A binder for integration host factor subunit beta, part of a bacterial DNA-bending protein, faces a surface of mixed chemistry. Hydrophobic side chains lie among acidic and basic ones, across helices, strands and loops. Covering the hydrophobic groups is favorable, but every polar group stripped of water along the way needs a new partner.

The target sequence is: MTKSELIAQLAARFPQLVAKDADYAVKMILDAMSDALARGDRIEIRGFGSFALNYRPPRVGRNPKSGEKVHVPEKYVPHFKAGKELRERVDIVE

The starting design, a 71-residue minibinder, is: SRISPEEIRRLKAILARIGIRMEIEPDPEGGNALRFYPAKAVAEDAEEVLGNPAAYEAENNPEAARALLAQ

Modelled complex:
Amino acid sequence: MTKSELIAQLAARFPQLVAKDADYAVKMILDAMSDALARGDRIEIRGFGSFALNYRPPRVGRNPKSGEKVHVPEKYVPHFKAGKELRERVDIVE
Amino acid sequence: SRISPEEIRRLKAILARIGIRMEIEPDPEGGNALRFYPAKAVAEDAEEVLGNPAAYEAENNPEAARALLAQ
């Protein structure tokens, strides 16, 4: 789904929104989520789940064979945790 | 990109019109969290209107739901 398709669906679903407001809302939601993740903040959608990046700081390790120092760079690891309601809907234990 | 406080206020106002409250709140594990809440219906419970908060949020923000599920 493209951004333009999402804007059109939002405007159709909520006729109280003019197209300009639907466009603004979609763009700003995406920007707010992107900014939150860039800060290391969480995103929580009540009844759905949460999305976060786990930060791994840089560290110095050693090659177990050679003993040489290895610089392991910082890393951000994505982590999604499904909420209770979503897990129940996608769970094959019906 | 950085979002100004004025832009956040405008987004909150638009989301409130469709029954979604958006907040940036302190997180117990440190830092902040961006949270989206369905608003309760004025005359009825949000659960009765939607039946399920996850379905309500997915209905109101399908891009976020699809992005999260695509992970």
């Amino acid at each position: 789904m493209t951004k333009s398709e999402l804007i059109a669906q939002l405007a159709a679903r909520f006729p109280q929104l003019v197209a300009k407001d639907a466009d603004y809302a979609v763009k700003m939601i995406l920007d707010a989520m992107s900014d939150a993740l860039a800060r290391g903040d969480r995103i929580e959608i009540r009844g759905f789940g949460s999305f976060a990046l786990n930060y791994r700081p840089p560290r110095v390790g050693r090659n177990p064979k050679s003993g040489e120092k290895v610089h392991v760079p910082e890393k951000y690891v994505p982590h999604f945790k499904a909420g209770k309601e979503l897990r129940e809907r996608v769970d094959i234990v019906e | 990109s950085r979002i100004s406080p004025e832009e956040i206020r405008r987004l909150k106002a638009i989301l409130a019109r469709i029954g979604i409250r958006m907040e940036i709140e302190p997180d117990p594990e440190g830092g902040n969290a961006l949270r989206f809440y369905p608003a309760k219906a004025v005359a009825e419970d949000a659960e009765e209107v939607l039946g399920n908060p996850a379905a309500y949020e997915a209905e109101n923000n399908p891009e976020a739901a699809r992005a999260l599920l695509a992970q």

All structures and binding effects described here, however plausible, are computed predictions and have not been measured. Each trial applies one or more swaps to the baseline, the best design so far. The first baseline is the starting design, which cannot be placed on the target with confidence.

## Trial 1: I3V+I18S+E59W

After I3V+I18S+E59W, the binder is predicted to bind more loosely. The swaps shorten a loop isoleucine, make a helix 1 position polar and put a large aromatic ring on helix 2. Neither design has a reliable pose, so contacts cannot explain the result, and the baseline stays.

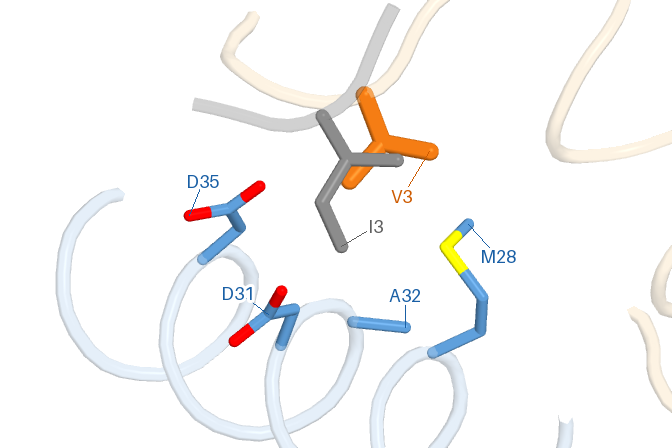
The binder swap I3V near target M28, D31, A32 and D35, with the old side chain gray, the new one orange and target residues blue. Only one of the repeated predictions is pictured each time, with dashes for its possible hydrogen bonds; the description keeps to bonds found in a majority of the models.

## Trial 2: D27L+N52E+L68F

The D27L+N52E+L68F variant is expected to be less able to bind the target. The binder loses a negative charge on strand 1, gains one on helix 2 and acquires an aromatic ring on helix 3. Its placement remains uncertain, and the swaps are dropped.

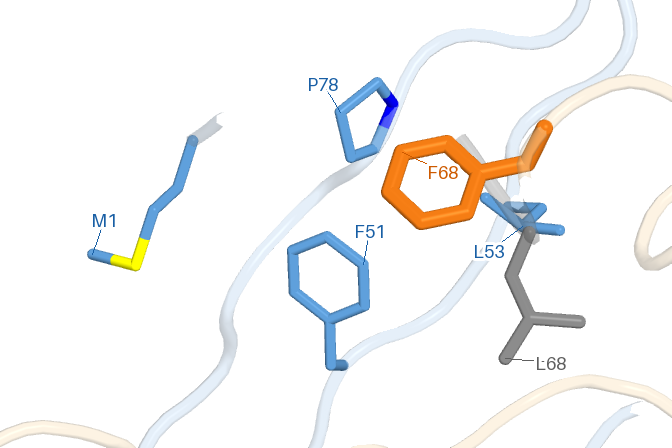
Binder L68F in superimposed designs, with target M1, F51, L53 and P78.

## Trial 3: L11M+L34E+E57D

Taken as a set, L11M+L34E+E57D is predicted to disfavor binding. The swaps in binder helices 1 and 2 are conservative, whereas L34E puts a charge in place of a hydrophobic side chain on strand 2. That is the sharpest chemical change, but nothing isolates it and no dependable pose emerges. None is kept.

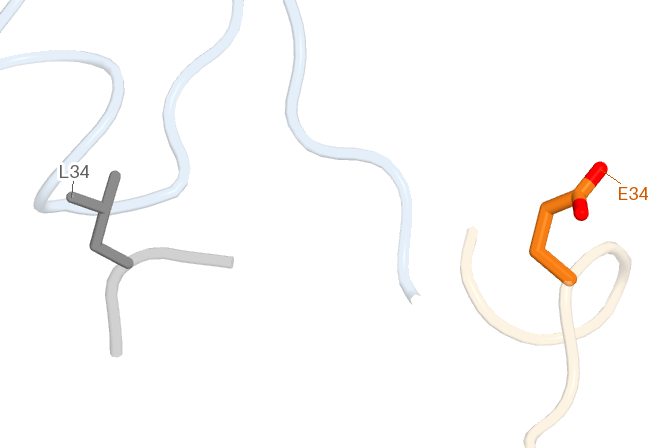
Binder L34E, with the old and new designs superimposed.

## Trial 4: L11I+A33G+E57R

Carrying L11I+A33G+E57R, the binder is modelled as binding the target less readily. A beta-branched residue enters its helix 1, a flexible glycine enters strand 2, and a charge reverses on helix 2. The first two could weaken secondary structure, though there is no trustworthy complex to support that inference. The baseline is unchanged.

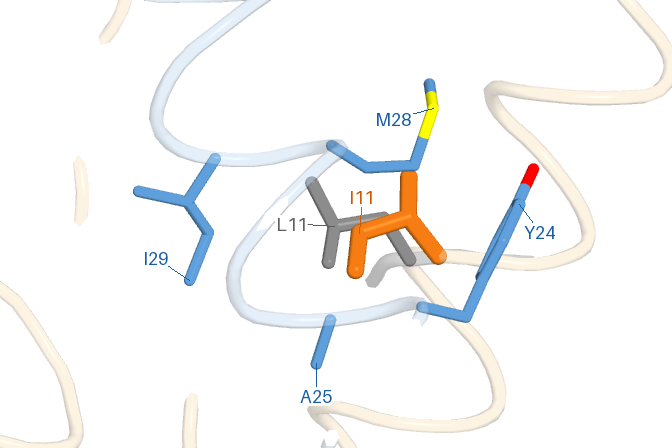
Binder L11I beside target Y24, A25, M28 and I29.

## Trial 5: I14N

After I14N, the binder is expected to bind more loosely, and the swap is discarded. Asparagine is more polar than isoleucine and a poorer helix former, so binder helix 1 may lose either hydrophobic surface or stability. Without a settled pose, the cause stays open.

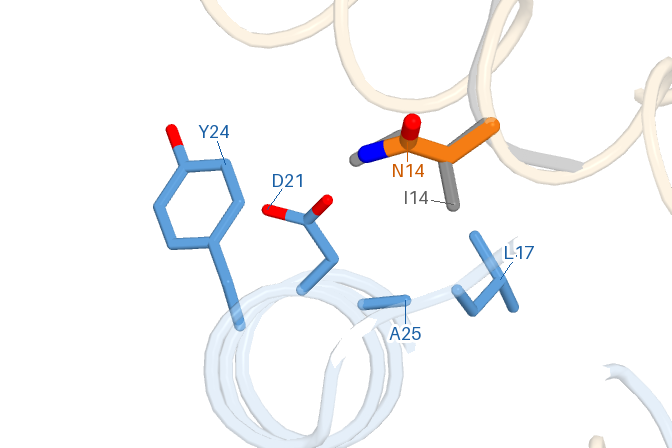
Binder I14N with target L17, D21, Y24 and A25.

## Trial 6: I18W+Y37F+P62A

The I18W+Y37F+P62A variant is predicted to be less able to bind. It enlarges a side chain on binder helix 1, removes a hydroxyl from strand 2 and replaces a proline in helix 3. There are again no reliable contacts to interpret, and the starting design stands.

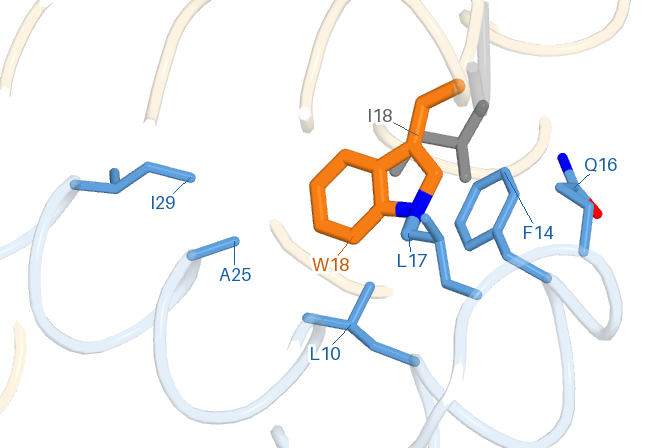
Binder I18W among target L10, F14, Q16, L17, A25 and I29.

## Trial 7: A33D+R35Y+F36D

Taken together, A33D+R35Y+F36D is computed to disfavor binding and is set aside. Binder strand 2 gains two carboxylates and loses a positive charge. Aspartate generally suits strands poorly, which may contribute, but the complex is too uncertain to show a cause.

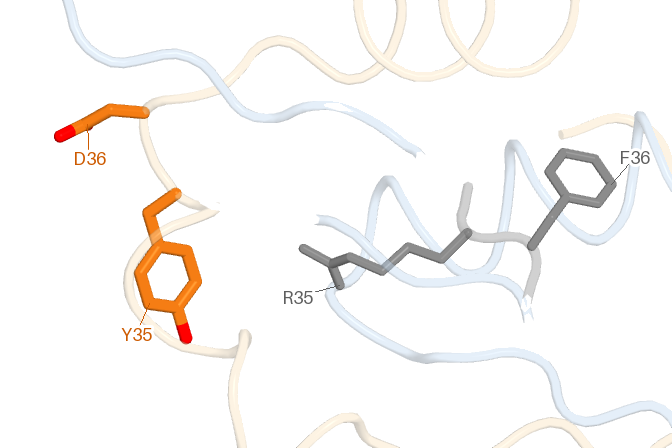
Binder F36D and R35Y, with the old and new designs superimposed.

## Trial 8: R17T+N60K+E63K

With R17T+N60K+E63K, the binder is now predicted to bind the target more readily. A credible pose appears, in which binder T17, on helix 1, makes a backbone hydrogen bond to target Q16. Binder K60 and K63, on helices 2 and 3, make no lasting contact with the target.

A backbone bond does not require threonine, and the lysines could act through overall charge or the binder's own fold, so no single swap earns the credit. All three enter the new baseline.

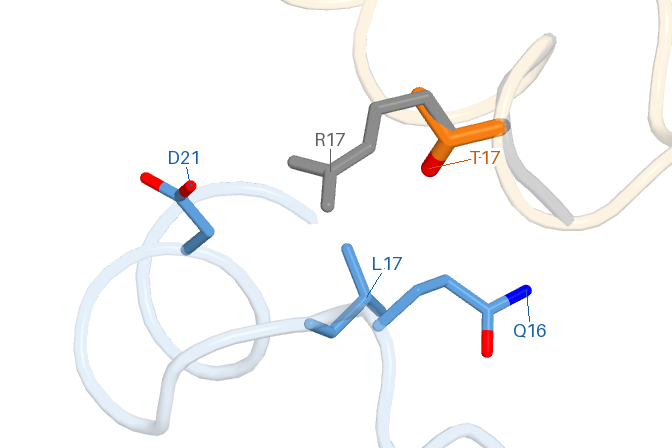
Binder R17T beside target Q16, L17 and D21.

## Trial 9: E47Q

After E47Q, the binder is predicted to bind far more tightly. Binder E47, on helix 2, has no persistent partner on the target, whereas the glutamine hydrogen-bonds to the backbone of target G47 and rests against target F48. An amide is about the size of a carboxylate, but it can donate hydrogen bonds and costs less to remove from water, which probably suits this target loop.

The pose also shifts. Binder S1 gains a hydrogen bond to target D35, while binder R2 and I18 meet target D31 and Q16, respectively. The backbone bonds from binder T17 to target Q16 and from binder N32 to target R42 disappear, as does packing between binder L34 and target I43. The gain belongs to one swap but may arise across the whole interface. E47Q is carried forward.

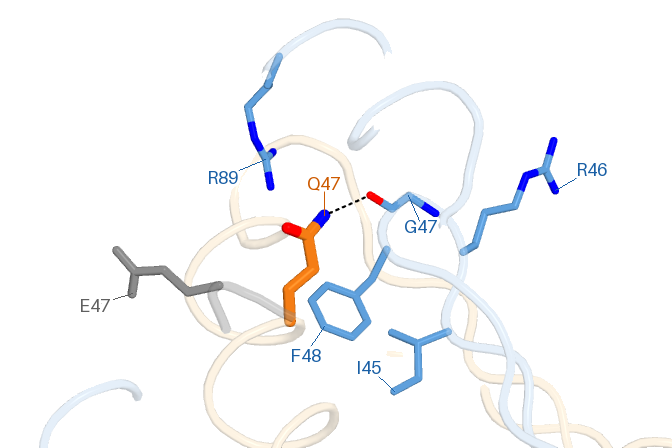
Binder E47Q in superimposed designs, with target I45, R46, G47, F48 and R89.

## Trial 10: Y37W

The Y37W variant is expected to be far less able to bind the target. Either ring on binder strand 2 lies against target R46, so the local contact does not explain the drop. Elsewhere, binder R2, E48 and A55 lose their packing with target D31, R13 and F51, respectively, although binder T17 regains its bond to target Q16. The larger indole may nudge the binder out of its fit. Tyrosine is retained.

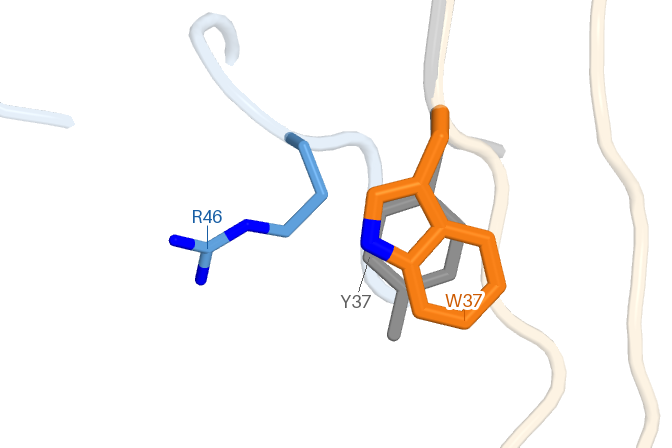
Binder Y37W next to target R46.

## Trial 11: I18V+K63S+R66H

As a group, I18V+K63S+R66H is predicted to disfavor binding strongly. In the baseline, binder I18 on helix 1 nestles against target F14, Q16 and L17, while binder K63 and R66 on helix 3 have no stable target partners. The variant can no longer be placed reliably. Shortening the one side chain in steady contact is a plausible cause, but the loss of positive charge cannot be excluded. The baseline stays.

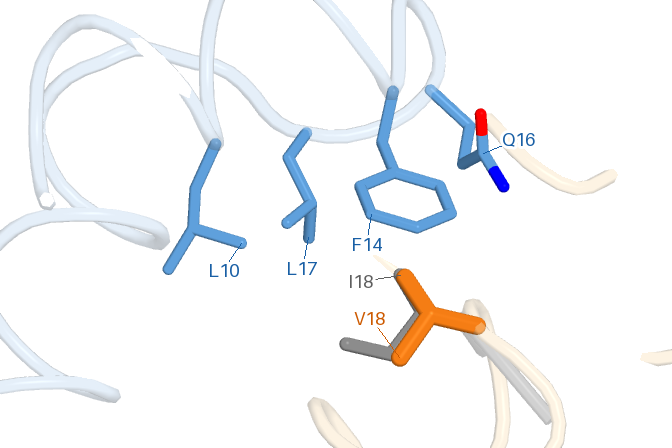
Binder I18V with target L10, F14, Q16 and L17.

## Trial 12: A55S

Carrying A55S, the binder is modelled as binding the target about as before. Alanine and serine at this helix 2 position both touch target F51. The added hydroxyl seems small enough to be tolerated but finds no hydrogen-bond partner on the target, and the baseline keeps alanine.

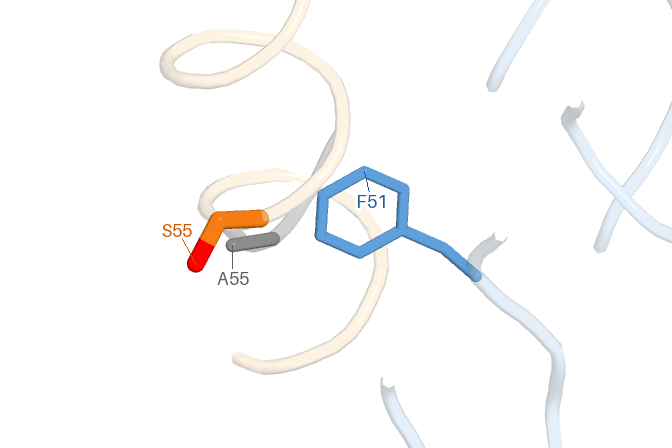
Binder A55S next to target F51.

## Trial 13: A54L+A65L+L68Q

After A54L+A65L+L68Q, the binder is expected to bind much as before. On binder helix 2, L54 reaches the same target residues as alanine: M33, I43 and F51. On helix 3, position 65 still has no steady contact, and Q68 gives up the leucine's contact with target A38. Binder L34 regains target I43, while binder A55 leaves target F51. Gains and losses may cancel, or each may be minor. The swaps are not adopted.

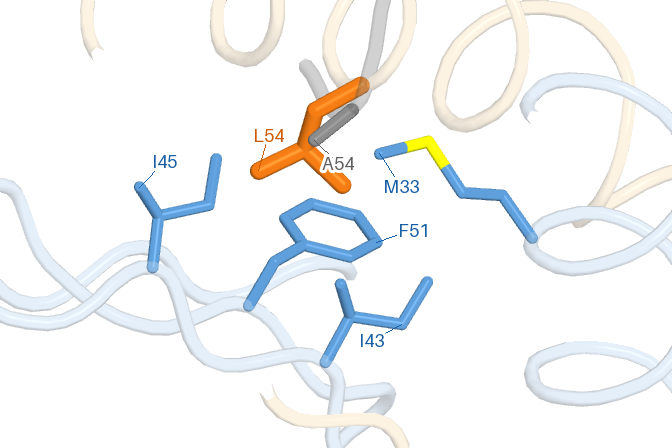
Binder A54L among target M33, I43, I45 and F51.

## Trial 14: T17R+P53M+A58L

The T17R+P53M+A58L variant is predicted to be better able to bind the target. Binder T17 only grazes target Q16 and L17, whereas the restored arginine forms a salt bridge with target D21. On binder helix 2, P53 contacts target L6, but methionine also extends to target V26, I29, L30 and M33. Binder A58 scarcely reaches target L37, L53 and P78, while leucine sits against target L37, F51 and L53.

The longer side chains probably fill hydrophobic space left open before, and removing proline may ease the helix. Binder I14 also gains target L17, and binder Q47 bonds to the backbone of target R46. Binder E48 exchanges packing against target R13 for a hydrogen bond to target Q9, and binder A55 loses target F51.

All three swaps join the baseline, with their separate contributions unknown. Arginine at binder position 17 has now left in one favorable set and returned in another, a warning against crediting every member of a group.

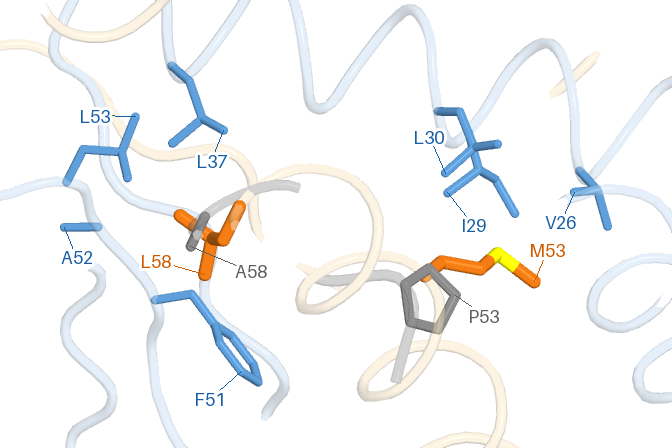
Binder P53M and A58L with target V26, I29, L30, L37, F51, A52 and L53.

## Trial 15: A46I

Taken on its own, A46I is computed to disfavor binding. Alanine on binder helix 2 merely brushes target F14, and isoleucine makes fuller contact. However, the neighboring binder D45 loses its own contact with that ring, and binder E48 loses its bond to target Q9. The added bulk seems to displace existing interactions, so alanine stays.

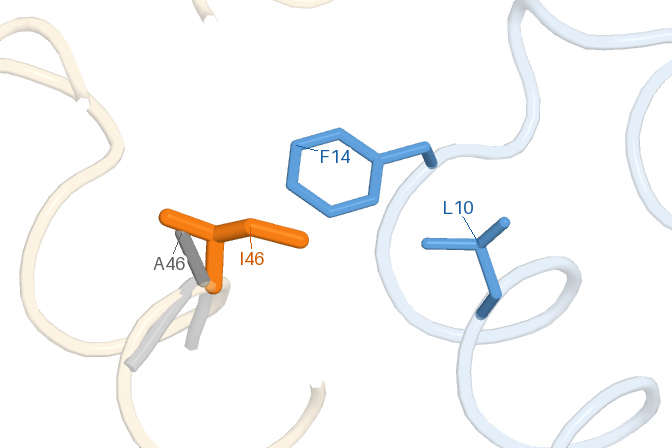
Binder A46I beside target L10 and F14.

## Trial 16: R10F+D45W+G51L

With R10F+D45W+G51L, the binder is predicted to bind the target far less readily. On binder helix 1, position 10 moves from target Y24 to M28. On helix 2, W45 keeps contact with target R13 and F14 and adds target L10, but forfeits the aspartate's salt bridge with R13. Binder L51 presses against target F48 and F51, which glycine hardly touches.

Binder I14, I18 and E48 also lose their respective contacts with target Y24, Q16 and Q9. The missing charge pair and crowding are both plausible causes, and the set is rejected.

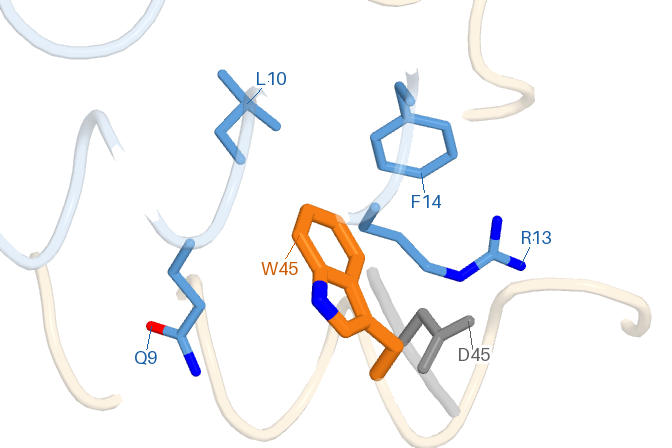
Binder D45W among target Q9, L10, R13 and F14.

## Trial 17: F36K

After F36K, the binder is expected to bind far more loosely. Binder F36, on strand 2, sets its ring against target I29, M33 and I45 while its backbone pairs with that of target E44 and R46. With lysine, no dependable pose remains. Burying a charge in this hydrophobic patch is probably costly enough to undo the strand pairing too. Phenylalanine is kept.

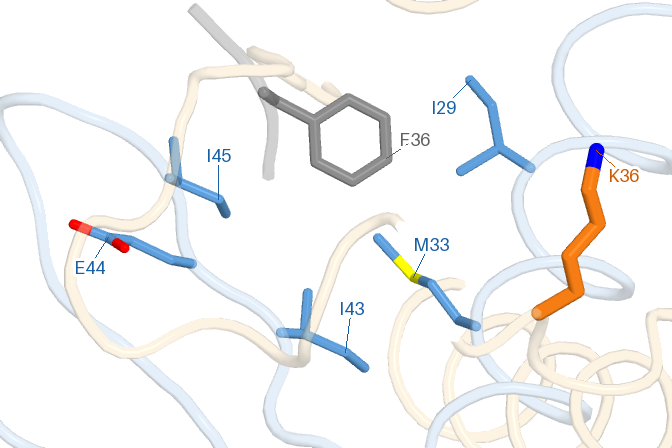
Binder F36K in superimposed designs, with target I29, M33, I43, E44 and I45.

## Trial 18: N52E

The N52E variant is predicted to be about as able to bind as the baseline. This position on binder helix 2 keeps its contact with target M1 but loses its hydrogen bond to target Q9. Binder E48 also releases Q9 and gains packing against target R13. Bonds to Q9 therefore seem modest in value or easily compensated. The baseline retains asparagine.

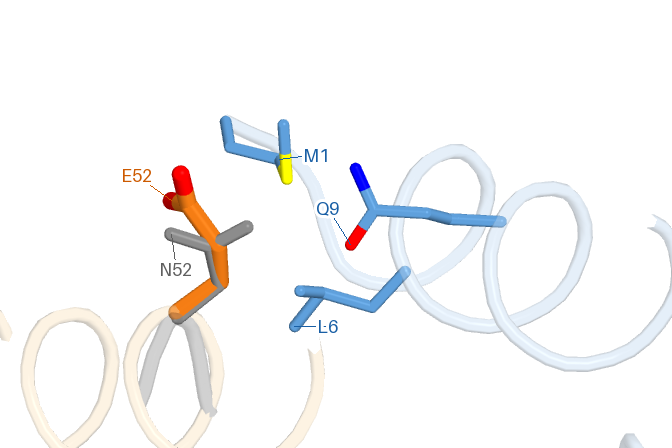
Binder N52E with target M1, L6 and Q9.

## Trial 19: A65F

Taken on its own, A65F is computed to be roughly binding-neutral. Alanine on binder helix 3 only skims target L53, and phenylalanine finds no lasting contact. As with the earlier leucine, extra hydrophobic bulk here seems not to engage the target, and the swap is not kept.

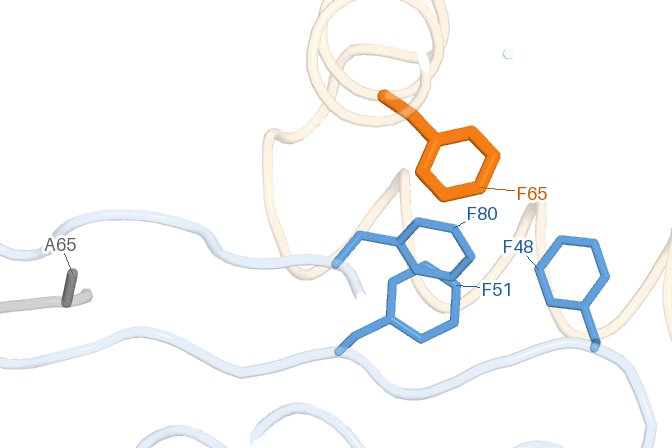
Binder A65F in superimposed designs, with target F48, F51 and F80.

## The resulting design

The best design is the baseline established in trial 14, which is predicted to bind far better than the start and has a confidently modelled interface. Its net change is E47Q+P53M+A58L+N60K+E63K.

Its sequence is: SRISPEEIRRLKAILARIGIRMEIEPDPEGGNALRFYPAKAVAEDAQEVLGNMAAYELEKNPKAARALLAQ

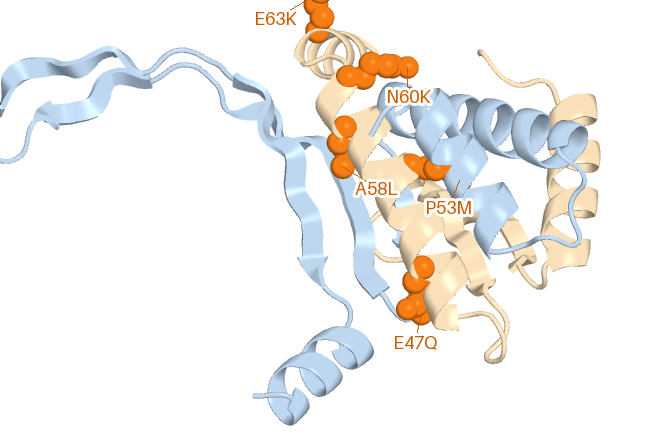
The whole final complex, with the target pale blue, the binder pale orange and side chains that differ from the start as orange spheres.

The predictions favor a binder that pairs a strand with the target backbone at R42, E44 and R46 and covers the adjoining hydrophobic surface. Binder L34 and F36 do both, with the clearest evidence for a nonpolar side chain at position 36. On helix 1, aliphatic L11, I14 and I18 cover target residues from F14 to I29. On helix 2, long nonpolar side chains at 53 and 58 reach the target patches around L30 and F51, although their support comes from a combined trial.

Around this core, the predictions favor matched polar groups, above all a neutral amide at binder position 47 beside the target's R46 to F48 loop. Binder D45 and R17 supply charges complementary to target R13 and D21, though neither is tested alone. They disfavor lysine at binder position 36, tryptophan in place of tyrosine at 37 and isoleucine in place of alanine at 46, while the swaps tried at 54, 55 and 65 make little difference. Added bulk is favored only where it appears to fill open hydrophobic space without costing a salt bridge or crowding its neighbors.